The target was type-4 uracil-DNA glycosylase.

Target sequence: MEDIEKELEKLSLQIKSCDKCPLYKNRKNAVPGEGNWKNRIMIIGEAPGFNEDEQGRPFVGRAGKLLEEFLSSIGKRREDLFITNVVKCRPPNNRQPDEDEIKICTCLYLDKQIELIKPKLIICLGNVSANYIFKKFGLKFESMNKQHGKVSSVSNLFIQTKIIATYHPAAILRNQNLMPIAKADWEIIKEVIDSLS

Starting binder: SSFMNENYARIVKLLRKHGKKYKEEFKDAEDKEEFADKVLDGFLEWLKSEGIEYPEDWEYYLYDNMLDVLKAEDDYYYQ

All structures and binding effects here were computed rather than measured, and experiments might show otherwise.

## Variant 1: Y60F and Y61Q

The starting binder was the first reference, the best design so far, on which each variant was built. Y60F and Y61Q changed neighbours in its third helix. Tyr60 had hydrogen-bonded to target Glu46 and rested against Ala170 and Ala171, while Tyr61 had hydrogen-bonded to target Glu46 and Gln96 and lain against Arg95.

Compared with the reference, this binder showed a large loss of predicted affinity. It could not be placed reliably on the target. Removing both hydroxyls that engaged Glu46 may have been responsible, but the two effects could not be separated.

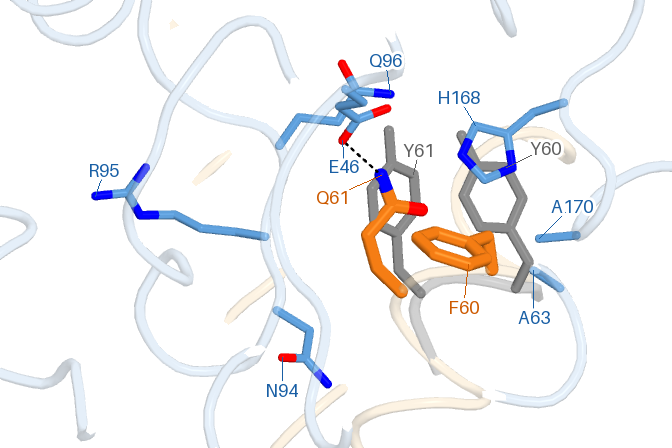
Y60F and Y61Q near target Glu46, Arg95, Gln96 and Ala170, with old side chains in gray, new ones in orange and target residues in blue. Only one of the repeated predictions is pictured each time, with dashes for its possible hydrogen bonds; the text follows the consensus of the predictions, so the two can differ.

## Variant 2: Y8H

In the binder's first helix, Tyr8 had hydrogen-bonded to the backbone of target Asn93 and leaned on Arg95. Once Y8H was introduced, the predicted interaction weakened. No dependable binding arrangement emerged. Histidine is aromatic and polar but shorter, so it probably could not reach as far as the tyrosine hydroxyl.

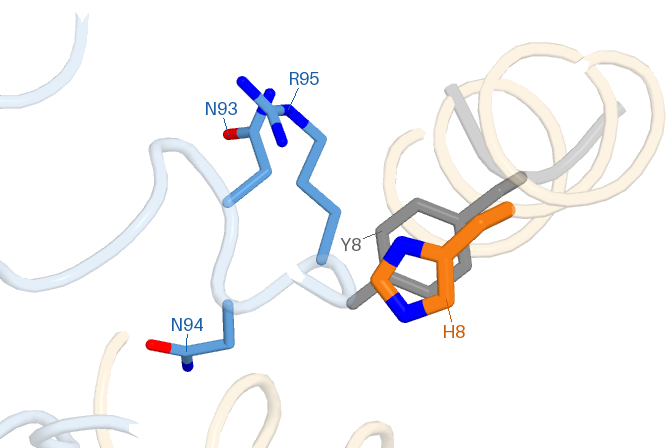
Y8H beside target Asn93, Asn94 and Arg95.

## Variant 3: Y60P

Y60P replaced the tyrosine that touched target Glu46, Ala170 and Ala171, this time leaving binder Tyr61 intact. With proline introduced, predicted affinity rose sharply, and this variant became the reference.

Pro60 gave up the Glu46 hydrogen bond but stayed against both alanines. Binder Asn65 and Asp68 gained hydrogen bonds to target Asn94, while a few contacts disappeared, including the bond from binder Tyr61 to target Gln96. Proline is often tolerated near the start of a helix, and its compact ring may have suited the small alanine patch while letting the helix settle differently.

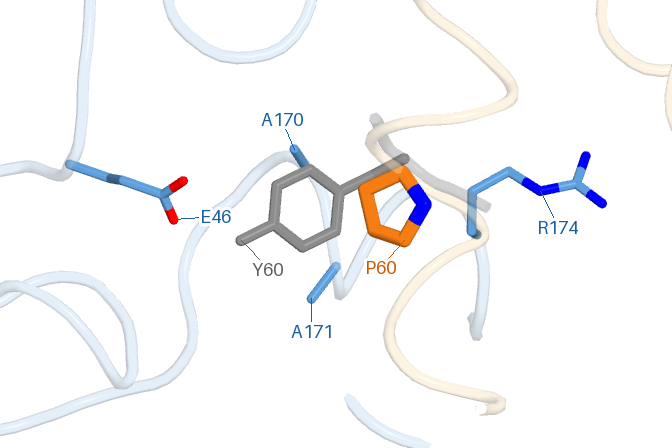
Y60P among target Glu46, Ala170, Ala171 and Arg174.

## Variant 4: N65S

Binder Asn65, in the third helix, had nestled against target Asn93 and Asn94, hydrogen-bonding to both, in the case of Asn93 through its backbone. Relative to the new reference, the binder carrying N65S suffered a large loss of computed affinity.

Ser65 kept both bonds but lost the close packing. Among other shifts, binder Asp68 lost its bond to target Asn94, and binder Leu40 left target Arg174. The smaller side chain may have loosened the fit in this background.

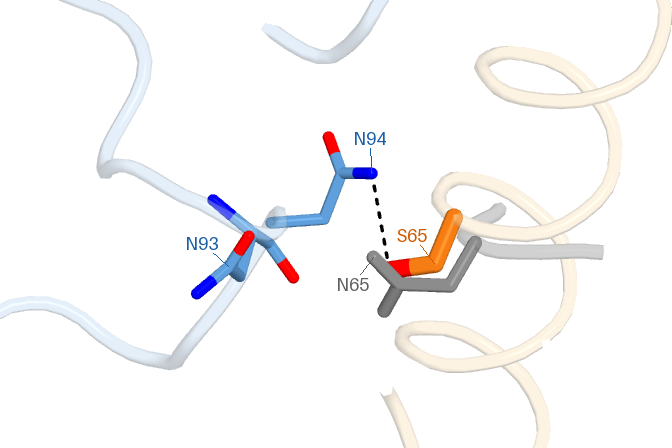
N65S beside target Asn93 and Asn94.

## Variant 5: S1Q and K71L

S1Q changed the binder's first residue, which had no lasting contact, and K71L replaced a third-helix lysine that only grazed target Phe50 and Asn51. Once both were introduced, the modelled interaction remained about the same, and neither was kept. Gln1 found no stable partner, while Leu71 settled against Phe50. Leucine suits an aromatic surface, but the added contact brought no evident benefit in this pair.

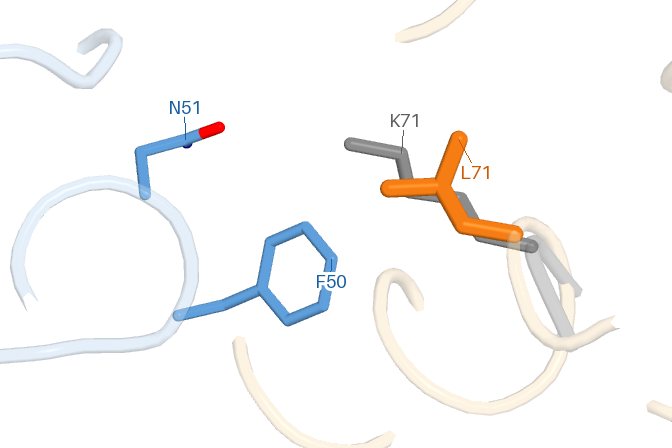
K71L beside target Phe50 and Asn51.

## Variant 6: D37E

Asp37, in the binder's second helix, had formed salt bridges with target Arg62 and Arg174. With D37E introduced, predicted affinity fell steeply.

Glu37 retained both bridges, so lost charge pairing was not the explanation. Its extra methylene may have nudged the binder, since binder Asn65 and Asp68 lost their bonds to target Asn94. Other contacts formed, however, and the size of the loss remained unexplained.

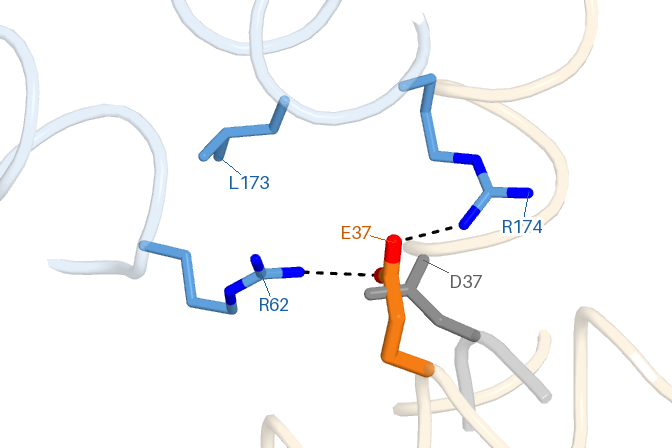
D37E with target Arg62, Leu173 and Arg174.

## Variant 7: K71V

K71V replaced only the lysine that brushed target Phe50 and Asn51. Compared with the reference, this binder showed essentially no change in predicted affinity and was not carried forward.

Like leucine, Val71 lay against Phe50. Binder Tyr61 regained its bond to target Gln96, while binder Asn65 and Asp68 lost theirs to target Asn94. Gains and losses may have cancelled, and those Asn94 bonds appeared replaceable.

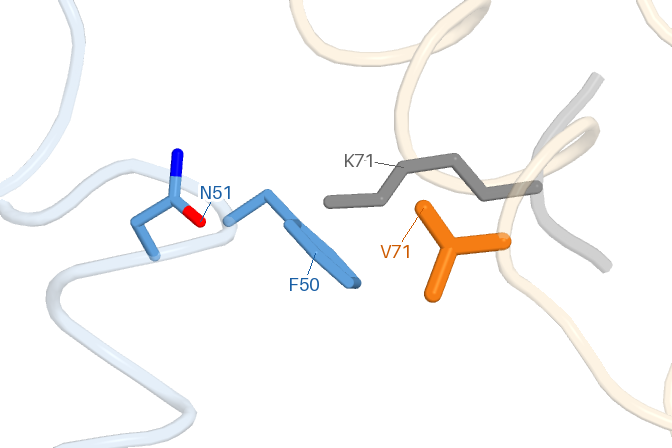
K71V beside target Phe50 and Asn51.

## Variant 8: Y8I

Y8I replaced the tyrosine that reached the target's Asn93 backbone and Arg95. Once it was introduced, the predicted interaction weakened greatly, and the complex could not be modelled with confidence. Isoleucine has neither a ring nor a side-chain hydrogen-bond donor. Together with Y8H, this suggested that the site favored tyrosine's combination of reach, flat surface and hydroxyl.

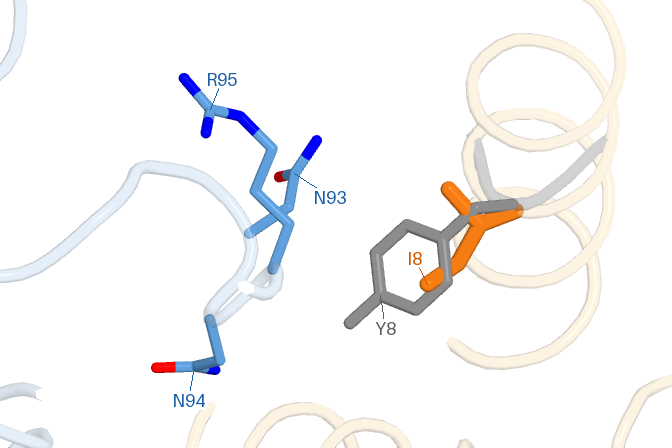
Y8I overlaid on the reference pose, near target Asn93, Asn94 and Arg95.

## Variant 9: E33A

Binder Glu33, in the second helix, had lain alongside target Arg62. With E33A introduced, computed affinity dropped sharply. The binder's placement became uncertain. Although Glu33 had made no salt bridge, it probably offered both contact surface and a favorable negative charge near the arginine.

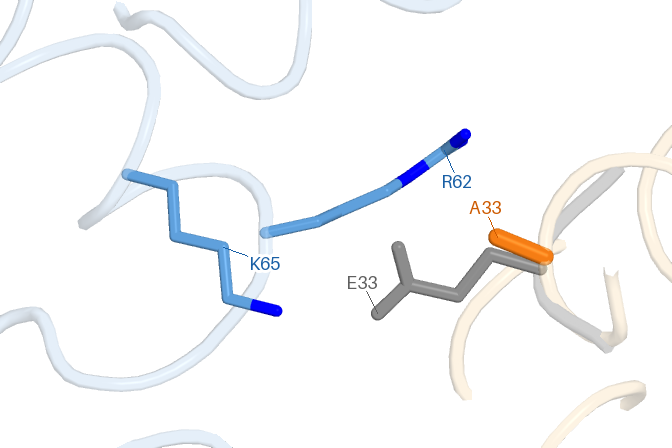
E33A overlaid on the reference pose, near target Arg62 and Lys65.

## Variant 10: L44S

Binder Leu44, also in the second helix, had made only glancing contact with target Arg174. Against the reference, the binder carrying L44S showed a large loss of predicted affinity and had no reliable bound position. So slight a contact hardly explained the result. Leucine may instead have supported the binder's own helical packing, which a small polar serine would do poorly.

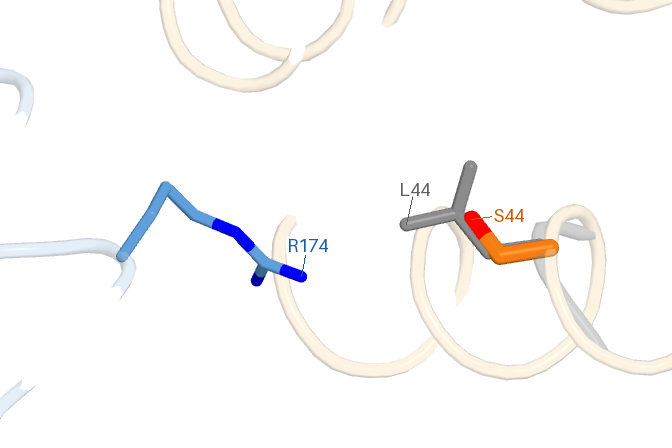
L44S overlaid on the reference pose, near target Arg174.

## Variant 11: P60Y and Y61R

P60Y restored tyrosine where proline touched target Ala170 and Ala171, and Y61R replaced the ring contacting target Glu46, Arg95 and Gln96. Once both were introduced, the predicted interaction persisted nearly unaltered, so the reference stayed.

Tyr60 covered the alanines, while Arg61 formed a salt bridge with target Glu46 and hydrogen bonds to Gln96 and the Asn94 backbone. This variant differed from the starting binder only by Y61R, yet matched the much improved reference. Arginine therefore seemed to compensate for giving up proline, plausibly through its charge pairing.

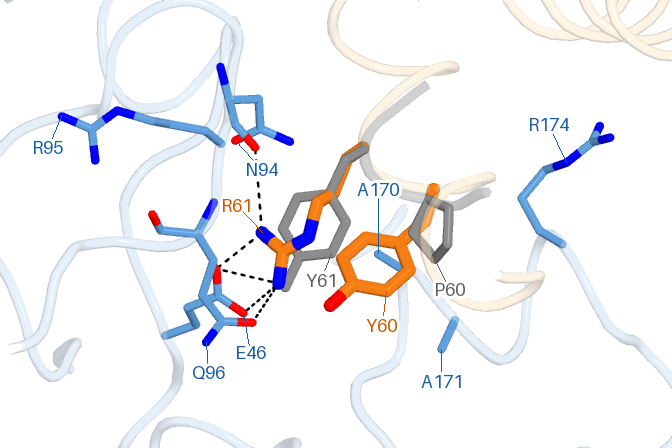
P60Y and Y61R near target Glu46, Asn94, Gln96, Ala170 and Ala171.

## Variant 12: D41Q and E56N

Binder Asp41, in the second helix, had formed a salt bridge with target Arg174, whereas binder Glu56, in the third, had scarcely reached target Asn175. With D41Q and E56N introduced, modelled affinity fell heavily. No trustworthy pose was obtained. Losing the Arg174 bridge was the likelier cause, but both substitutions removed a negative charge and neither was tested alone.

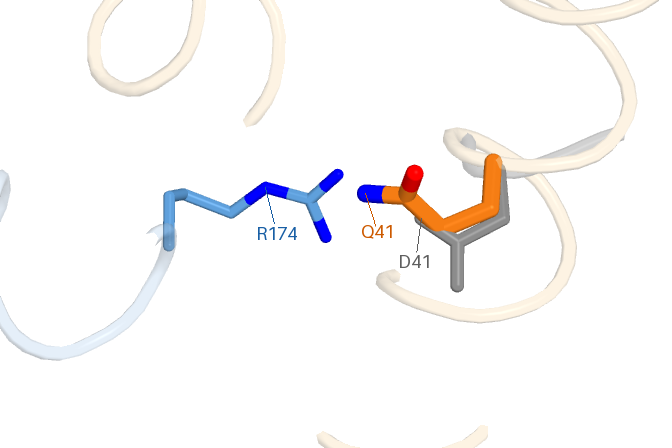
D41Q overlaid on the reference pose, near target Arg174.

## Variant 13: A9Q and K71Y

A9Q changed a first-helix alanine with no persistent target contact, and K71Y replaced the lysine skimming target Phe50 and Asn51. Compared with the reference, this binder gained predicted affinity. It became the new reference, carrying both substitutions along with Y60P.

Gln9 lightly touched target Asn93, and Tyr71 rested on Phe50. Binder Pro60 reached target Arg174, and binder Tyr61 gained bonds to target Asn94 and Gln96, while binder Asn65 and Asp68 let go of Asn94. An aromatic ring may have matched Phe50 better than leucine or valine had, although Gln9 could also have contributed.

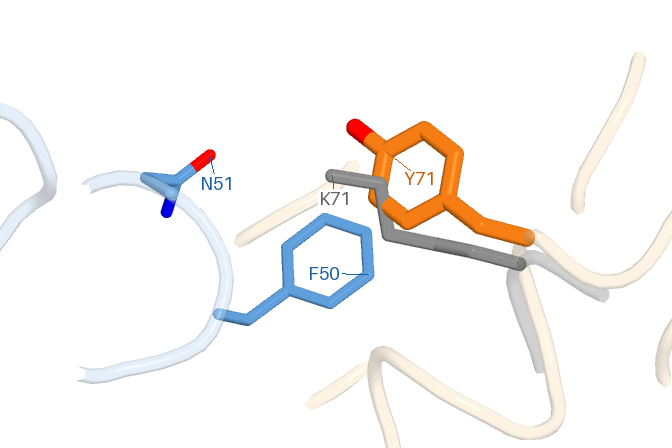
K71Y beside target Phe50 and Asn51.

## Variant 14: Y63H and D75E

Binder Tyr63, in the third helix, had leaned on target Arg62, while binder Asp75 sat in a loop without a regular target partner. Once Y63H and D75E were introduced, the computed interaction weakened. Neither new residue held a contact with the target. Loss of the tyrosine ring against arginine was the more plausible cause, though D75E could not be excluded.

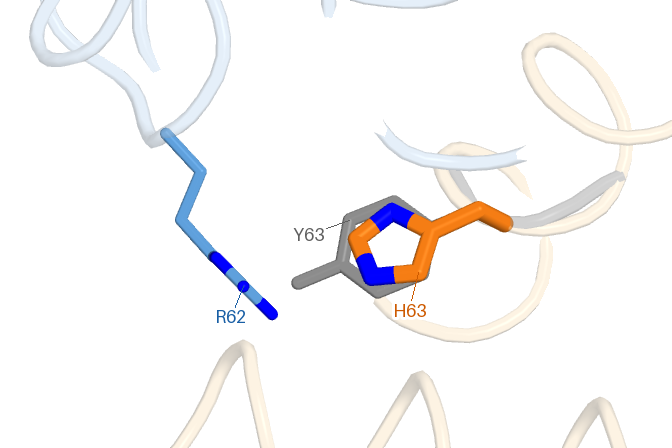
Y63H near target Arg62.

## Variant 15: N65S

N65S now came in a reference where binder Asn65 touched target Asn93 and bonded to its backbone, but no longer engaged Asn94. With serine introduced, predicted affinity held roughly steady, and the reference was retained.

Ser65 preserved the backbone bond, and the backbone of binder Asp64 gained one to target Arg90. The same substitution had been very costly in variant 4. Asparagine perhaps had less to lose here, a reminder that a substitution's effect can depend on the surrounding design.

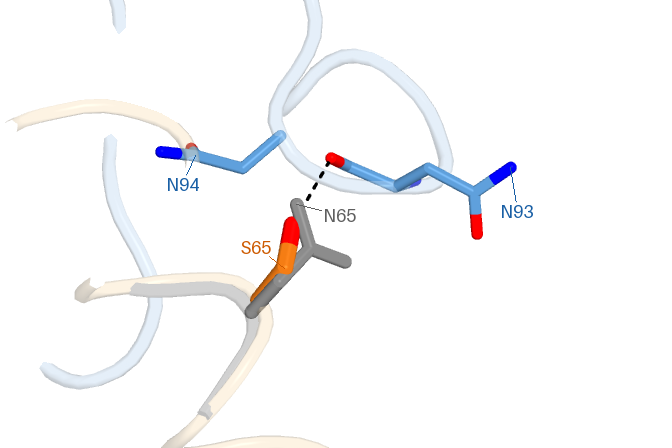
N65S beside target Asn93 and Asn94.

## Variant 16: D37S and Y63H

D37S removed the carboxylate bridging target Arg62 and Arg174, and Y63H replaced the tyrosine against Arg62. Relative to the reference, the binder carrying both lost predicted affinity.

The binder shifted on the target. Ser37 hydrogen-bonded to Arg174, and His63 moved against target Leu173 and Arg174. Target Arg62 lost binder Glu33 but gained a salt bridge with binder Asp64. The rearrangement apparently made up for only part of what was removed, and the substitutions' separate effects were unresolved.

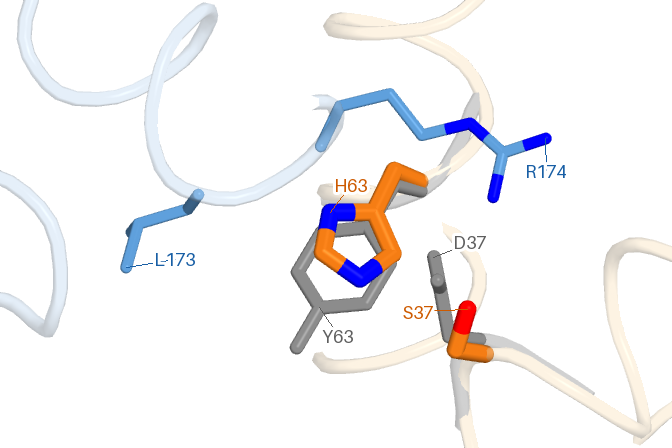
D37S and Y63H near target Leu173 and Arg174, with the earlier binder overlaid on the new pose.

## What the predictions favored

The best design was variant 13, which carried A9Q, Y60P and K71Y and was predicted to bind far better than the starting binder.

Final sequence: SSFMNENYQRIVKLLRKHGKKYKEEFKDAEDKEEFADKVLDGFLEWLKSEGIEYPEDWEPYLYDNMLDVLYAEDDYYYQ

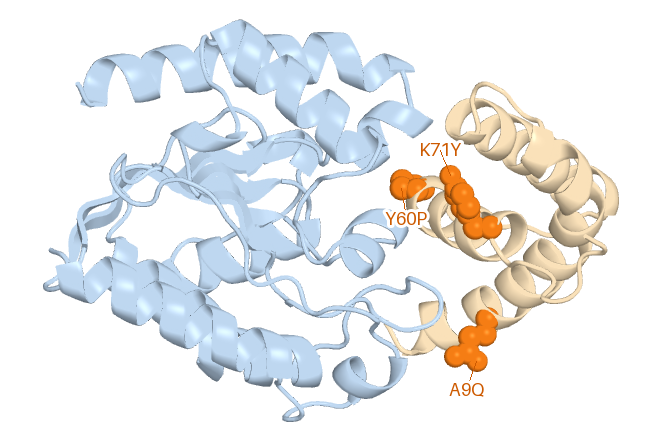
The final complex, with the target in pale blue, the binder in pale orange and the side chains changed by A9Q, Y60P and K71Y as orange spheres.

The predictions favored an acidic binder face around target Arg62 and Arg174. Binder Asp37, Asp41 and Glu59 supplied salt bridges, with Glu33, Leu40 and Tyr63 packed alongside. At the target's Asn93 loop, they favored tyrosine at binder position 8, with asparagine the safer choice at 65. Near target Glu46, Ala170 and Ala171, compact Pro60 with Tyr61 served the binder well, as did Tyr60 with positively charged Arg61. Around target Phe50, the best design placed aromatic Tyr71 with binder Asp64 and Leu67, while binder Asp68 paired with target Arg90. Positions 40, 59, 64, 67 and 68 were never varied, so their roles rested on modelled contacts alone.

The predictions argued against lengthening binder Asp37, trimming Glu33, replacing Tyr8 or making Leu44 small and polar. Paired substitutions also cautioned against neutralizing Asp37 or Asp41, exchanging Tyr63 for histidine, or removing the hydroxyls at both 60 and 61 without another good partner for target Glu46.